# A nanobody against ribosomal protein uL10

Target, the bacterial large ribosomal subunit protein uL10: MKKAKKYEVVEQIKELVSNSTAIYLVDYKGVNVEDINKLRSTFKKEGVTYKVFKNTLFKKALEDLGGYEQLYDQFVGMTGVAFAGENFVAPAKIIKKYFDETGKFQFKGCYLESNFYPADQLNTLASMPSKEELIAGIIGSINSPASGIVGAINAVMRDIVSLVDEISKKKAA

Starting nanobody: DVQLQESGGGLVQAGGSLRLSCAASGSISSFLSMGWWRQAPGKEREFVARITSKGFIFLADSVKGRFTISIDSAENTLALQMNRLKPEDTAVYYCFAESSGSYWGQGTQVTVSS

Modelled complex:
Amino acid sequence: MKKAKKYEVVEQIKELVSNSTAIYLVDYKGVNVEDINKLRSTFKKEGVTYKVFKNTLFKKALEDLGGYEQLYDQFVGMTGVAFAGENFVAPAKIIKKYFDETGKFQFKGCYLESNFYPADQLNTLASMPSKEELIAGIIGSINSPASGIVGAINAVMRDIVSLVDEISKKKAA
Amino acid sequence: DVQLQESGGGLVQAGGSLRLSCAASGSISSFLSMGWWRQAPGKEREFVARITSKGFIFLADSVKGRFTISIDSAENTLALQMNRLKPEDTAVYYCFAESSGSYWGQGTQVTVSS
Repeated sequence: MKKAKKYEVVEQIKELVSNSTAIYLVDYKGVNVEDINKLRSTFKKEGVTYKVFKNTLFKKALEDLGGYEQLYDQFVGMTGVAFAGENFVAPAKIIKKYFDETGKFQFKGCYLESNFYPADQLNTLASMPSKEELIAGIIGSINSPASGIVGAINAVMRDIVSLVDEISKKKAA
Repeated sequence: DVQLQESGGGLVQAGGSLRLSCAASGSISSFLSMGWWRQAPGKEREFVARITSKGFIFLADSVKGRFTISIDSAENTLALQMNRLKPEDTAVYYCFAESSGSYWGQGTQVTVSS
């Protein structure tokens, strides 16, 4: 690949990453073409883009942006990336379901905004409520004095991400 | 072709606060992200904070809970509010913007005394 074309790919990656709420790395070794096409379709229904880039170019893009240092050593082997839209936990649920069924598509790590989640945290990520589940839970618990949570949905989701991270750290302690 | 100009650096005692500003020559809304890196004497440049075009904020672990990054689109400036400063925060702080290339300011010195 010529230097100019590598630069274009690096810029494409920077744009995808910058527009995403989360990026999820997976090992796609052993996933056949039929299953990867089904996975792409499942991701797309949730506003998730799944793509494969050369590891060195993806790593270069993350190095240029900054803040992703804990993923750098994961850019080895057959690595694919899921770029989350508004539903930042959808990729975790899809990855976990397929992995539980097949033993393939192994989660390698994720950045959810500025928060790093290593490979052993997939269950934690997949257990996070979706936006729809949060809204349904709020409606079902209307007798709760949670007026502060009824505000902007994005702010509520950010608060829950922080809380789940803190609970994980307390449990590890 | 983007020009970045930092201000607000200086000397401060440990536990104190400083606010850095970065003025951009181009429209700040056109960048993929903007942020701050720092370089202490004898160390490699390290990531501090950035904010993306979608408003997502990234903070290095060493500054989480102490530093806040923001954009003022009307004034076309990037700000870094640094609270509870430590001697370890002593460095030259560089404004950074990612667009159709990487752009850097000239840097501003922040010195935190014990």

The site on the target combines helical residues, including Y7, E11, K14, E15, N19 and L65, with loops carrying S20, G66 to Y68, E113 and S114. The nanobody's CDR1 and CDR3 face the helices, framework residues W37 and F47 rest on the target's G66, and CDR2 spreads across the loops. Numbering runs sequentially along each chain and follows no antibody scheme.

Every structure and outcome here comes from computation, and no affinity has been measured. Each mutant is compared with the parent sequence, meaning the best design up to that point.

## CDR2 and its neighbours

If the binder undergoes K54->G, F56->R and F58->Y, all in CDR2, its complex is predicted to form less readily. G54 gives up the lysine's contact with target N19. R56 trades packing on target S20 and T21 for hydrogen bonds to the backbone of S18 and S20, while Y58 adds a hydrogen bond to target Y68 but leaves E113. The new polar bonds may not repay the lost packing, though no single edit can be blamed.

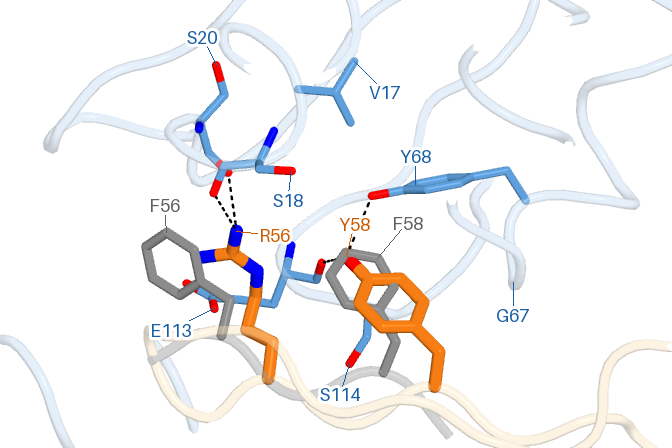
F56->R and F58->Y near target S18, S20, Y68, E113 and S114, with old side chains in gray, new ones in orange and target residues in blue. These views use one predicted model apiece and draw its polar contacts as dashes; the description keeps to bonds found in a majority of the models.

The F96->Y mutant, in CDR3, is predicted to bind about as well as the parent sequence. The phenylalanine only grazes target D64 and L65, and the added hydroxyl reaches the backbone of L65. Such a bond can merely replace one made with water, which may be why the edit earns no place.

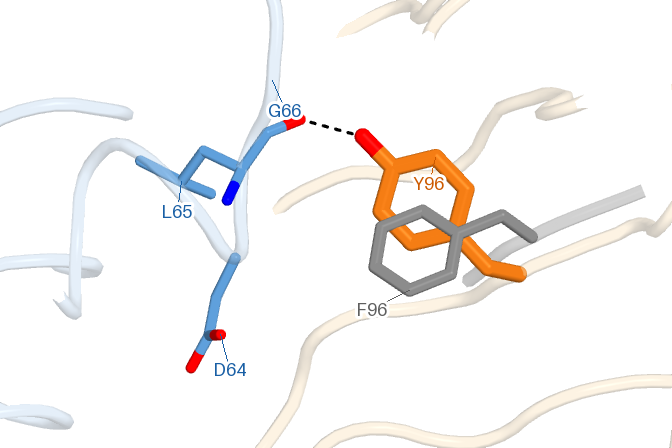
F96->Y beside target D64, L65 and G66.

Together, K54->L, G55->K and F58->P are expected to leave the binder far less able to bind. No reliable complex emerges, so the new contacts are unknown. The parent's K54 lies on target N19, G55 has no lasting contact, and F58 covers target Y68, E113 and S114. Proline removes that ring and constrains the backbone, while replacing glycine can strain a turn, so several causes are plausible.

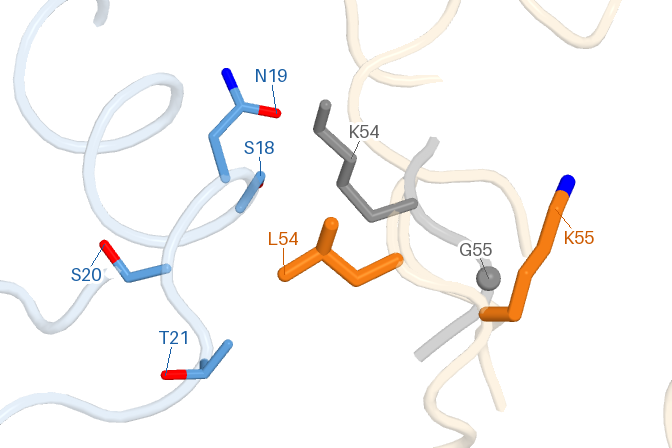
K54->L and G55->K near target S18, N19, S20 and T21.

With R50->T in CDR2 and F96->H and G101->L in CDR3, the binder loses much of its predicted affinity. Again the binding geometry is uncertain. F96 and G101 are marginal contacts in the parent, whereas R50 hydrogen-bonds to target Y68 and the backbone of L65 and G66. Threonine is too short to take over that network, making it a suspect among the three edits.

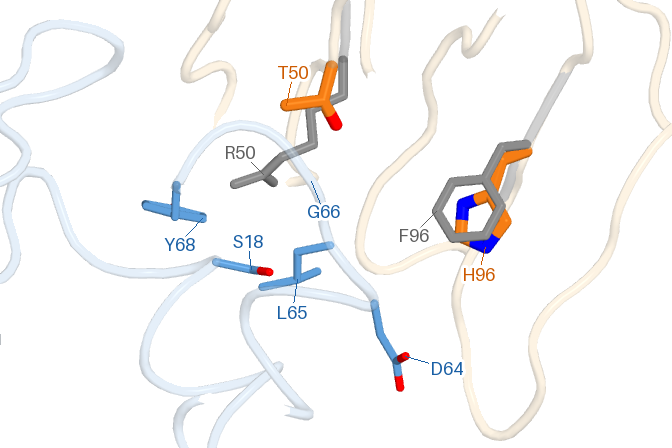
R50->T and F96->H, laid onto the parent's pose, near target D64, L65, G66 and Y68.

If the binder takes L32->Q in CDR1, T52->Y in CDR2 and G101->R in CDR3, its complex is expected to form far less readily. It cannot be placed on the target with confidence. Glutamine replaces a nonpolar side chain lying on target K14 and E15, and the other edits add bulk where small residues skim target S18, Y7 and E11. Lost packing or crowding could be responsible.

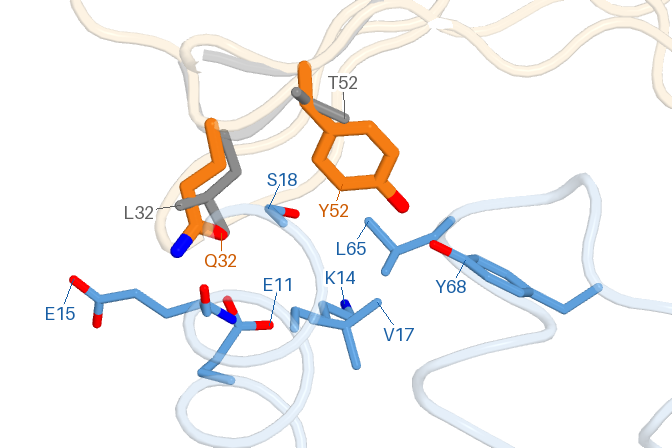
L32->Q and T52->Y, laid onto the parent's pose, near target K14, E15 and S18.

## The surface around target Y68

The R50->L mutant is predicted to be a much weaker binder than the parent sequence. This edit alone is enough to leave the complex without a dependable model. Arginine packs against target L65 and Y68 while its guanidinium group can donate several hydrogen bonds, well suited to exposed backbone carbonyls. Leucine offers only nonpolar surface. Like threonine, it lacks the reach and the array of donors that this position seems to need.

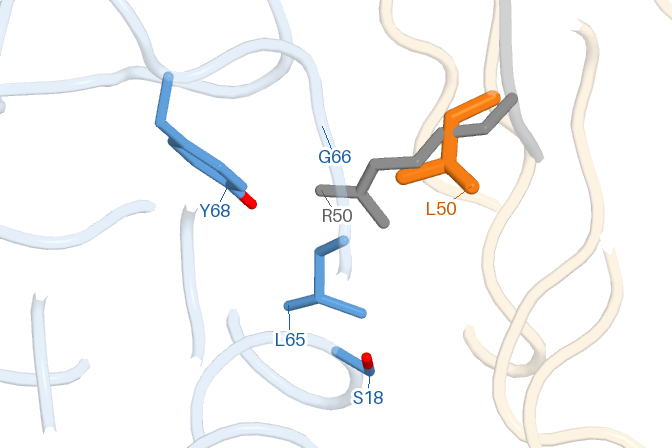
R50->L, laid onto the parent's pose, near target S18, L65, G66 and Y68.

The T52->A edit is expected to leave the binder better able to bind. Threonine only brushes target S18, and alanine makes no persistent contact. The gains appear nearby, where binder K54 now meets target S20 and binder F58 meets target G67. CDR2 may settle a little differently, although position 52's own contacts do not explain the result. A52 enters the parent sequence.

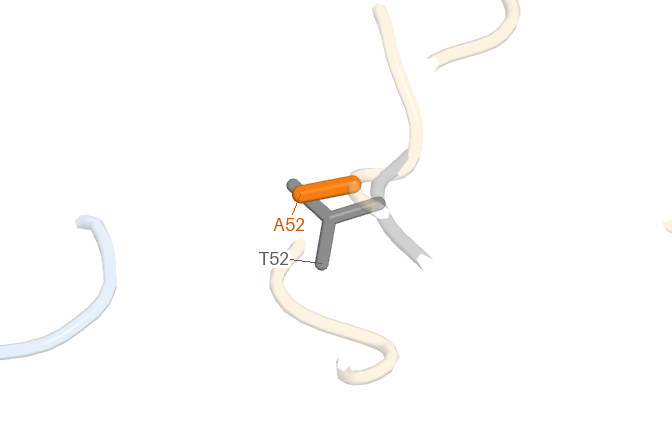
T52->A, with the old binder laid onto the new pose and no target residue near enough to be drawn.

The F58->Q mutant loses predicted affinity. Phenylalanine spans target G67, Y68 and S114, whereas glutamine packs only against Y68 and hydrogen-bonds to the backbone of E113. Neighbouring contacts rearrange, including a new backbone bond from binder L59 to target S114. A broad, nonpolar ring appears to serve this patch better than a flexible amide.

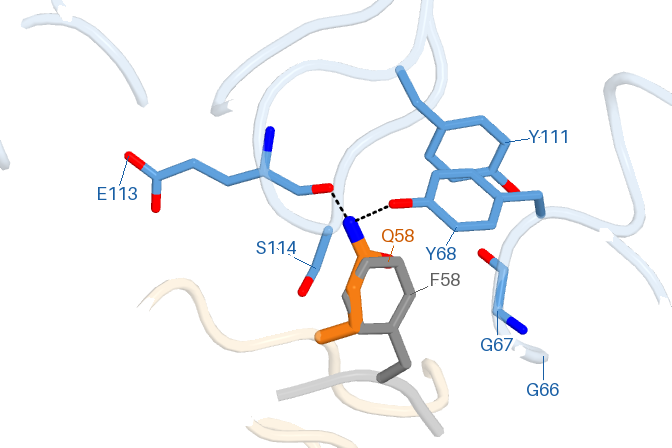
F58->Q among target G67, Y68, E113 and S114.

If the binder undergoes F58->L, F96->P and S100->T, its complex is predicted to form far less readily. L58 keeps target Y68 and S114 but misses G67. P96 loses the faint contact with target D64 and L65, and T100 makes a backbone hydrogen bond to target Y7. Binder I57 also loses its backbone bond to target S114, though L59 and K64 form others. The smaller side chain at 58 and a proline at the base of CDR3 could both contribute.

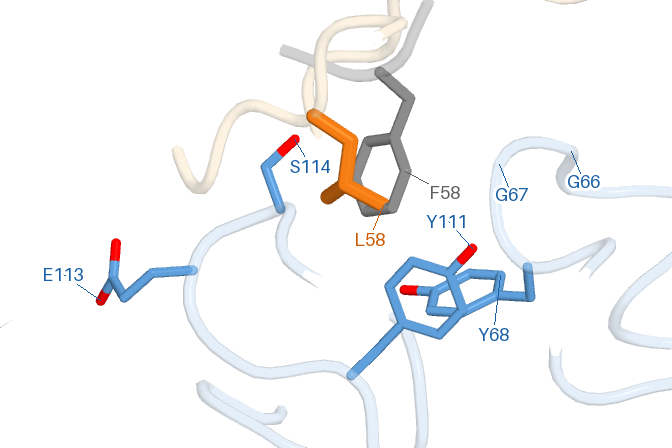
F58->L beside target G67, Y68, E113 and S114.

## The E11–E15 helix and the S18–T21 rim

The mutant combining F56->L in CDR2 with E98->V and S99->K in CDR3 is predicted to be a stronger binder than the parent sequence. Binder E98 forms a salt bridge with target K14, but also sits near the like charge of target E11. Valine gives up both interactions and packs on K14 and E15. K99 only grazes target E15, while L56 retains target E113 and leaves T21. Binder F96 now packs on target L65, and binder G101 makes a backbone hydrogen bond to target E15.

Removing an acid and adding a base plausibly suits this glutamate-rich helix, even at the cost of a salt bridge. The three edits share the credit, and all are carried forward.

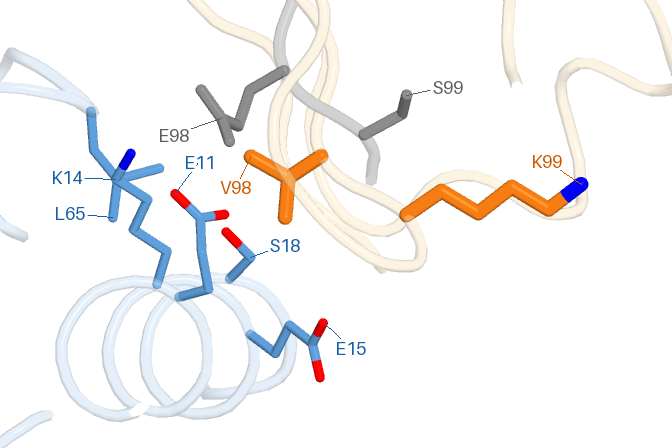
E98->V and S99->K facing target E11, K14, E15 and L65.

Reversing the earlier edit with A52->T is expected to leave this parent better able to bind. Both side chains make only glancing contact with target S18. Elsewhere, binder R50 gains packing on target Y68 and K54 regains target N19, while binder L32 loses N19. Since each direction is favored in a different background, the effect at 52 seems indirect and dependent on the surrounding sequence. T52 is kept.

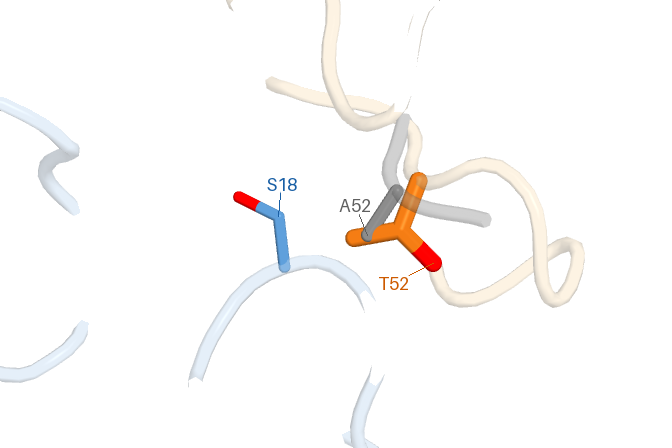
A52->T beside target S18.

The L56->W mutant suffers a large loss of predicted affinity. Leucine in this parent rests on target T21 and E113, and tryptophan keeps both while adding S20. Binder L32 gains contacts too, although K54 loses target N19. The contacts do not account for so large a drop. The bulky indole may fit poorly between the target's loops despite touching more of them.

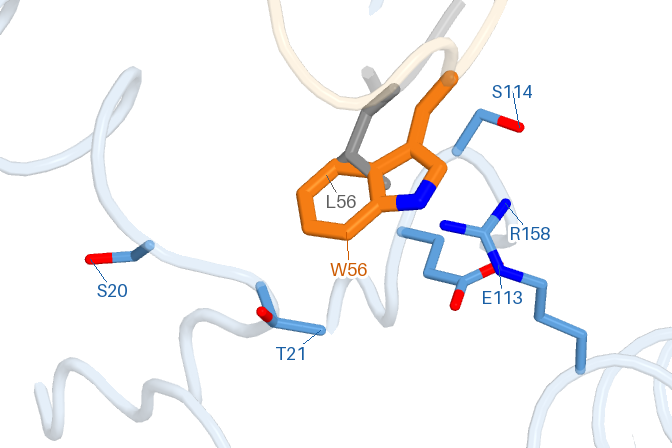
L56->W near target S20, T21, E113 and S114.

If the binder takes L32->M, K54->N and G101->F, its complex is expected to form less readily. Position 32 shifts from target E15 to N19, and position 54 exchanges packing on N19 for a hydrogen bond to target T21. F101 hardly reaches target E11, and binder W37 loses target G66. The large new ring thus gains little surface, but its effect cannot be separated from the others.

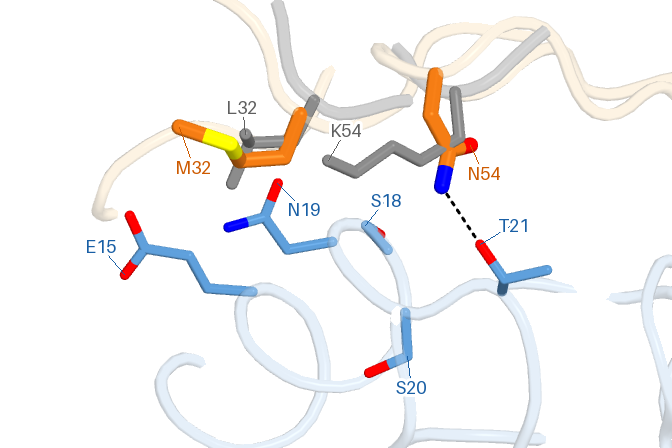
L32->M and K54->N near target E15, N19 and T21.

The G101->E mutant is predicted to be a weaker binder than the parent sequence. Glycine lies at the fringe of target E11 and E15, and glutamate makes similarly faint contact with Y7 and E11. Every mutant with a side chain here fares worse, suggesting that CDR3 benefits from glycine's compactness or flexibility. In this case, the only one isolating the position, repulsion from the acidic helix may add to the cost.

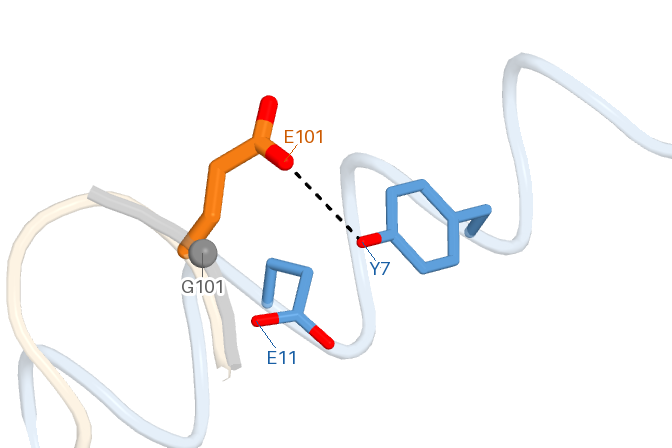
G101->E near target Y7 and E11.

The K54->L edit is expected to leave the binder about as able to bind, and the parent stays unchanged. Packing moves from target N19 to S20, and binder W37 picks up target E63. The lysine's charge therefore seems dispensable. This also points toward G55->K or F58->P as the cause of the earlier triple mutant's loss, although the background differs.

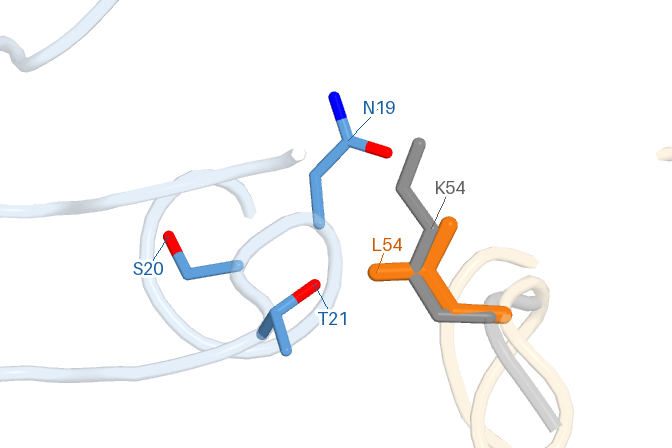
K54->L beside target N19, S20 and T21.

## The interface as a whole

The best design overall: DVQLQESGGGLVQAGGSLRLSCAASGSISSFLSMGWWRQAPGKEREFVARITSKGLIFLADSVKGRFTISIDSAENTLALQMNRLKPEDTAVYYCFAVKSGSYWGQGTQVTVSS

It differs from the start by F56->L, E98->V and S99->K, and is predicted to bind far better, with a confidently modelled interface.

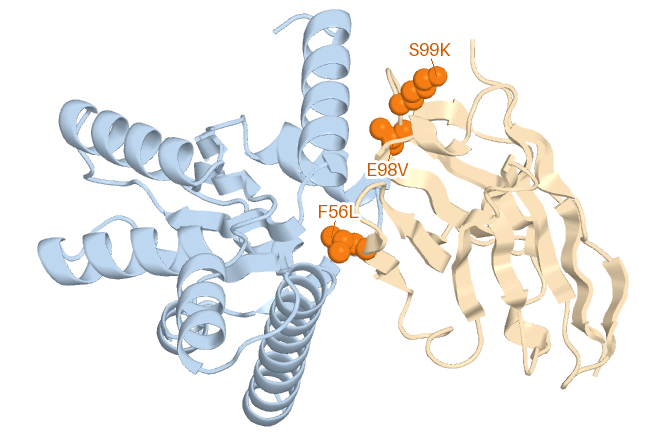
The whole final complex, with the target in pale blue, the binder in pale orange and side chains that differ from the start as orange spheres.

The predictions favor a binder that holds the target's L65–Y68 segment with arginine at 50 for hydrogen bonds and phenylalanine at 58 for broad packing. Binder W37, F47 and F96 surround that segment, and the backbone of I57 bonds to target S114. Leucine at 56 fits between target T21 and E113, while position 54 accepts lysine or leucine and the preference at 52 depends on context.

Against the acidic helix, the predictions favor nonpolar L32 and a CDR3 carrying V98 and K99, a pair tested only together with L56. Glycine is preferred at 101, beside the S102 that hydrogen-bonds to target E11 and K14. They disfavor shortening R50, replacing the ring at 58, putting tryptophan at 56 or adding an acid at 101, and they give little reason to trade established packing for an extra hydrogen bond.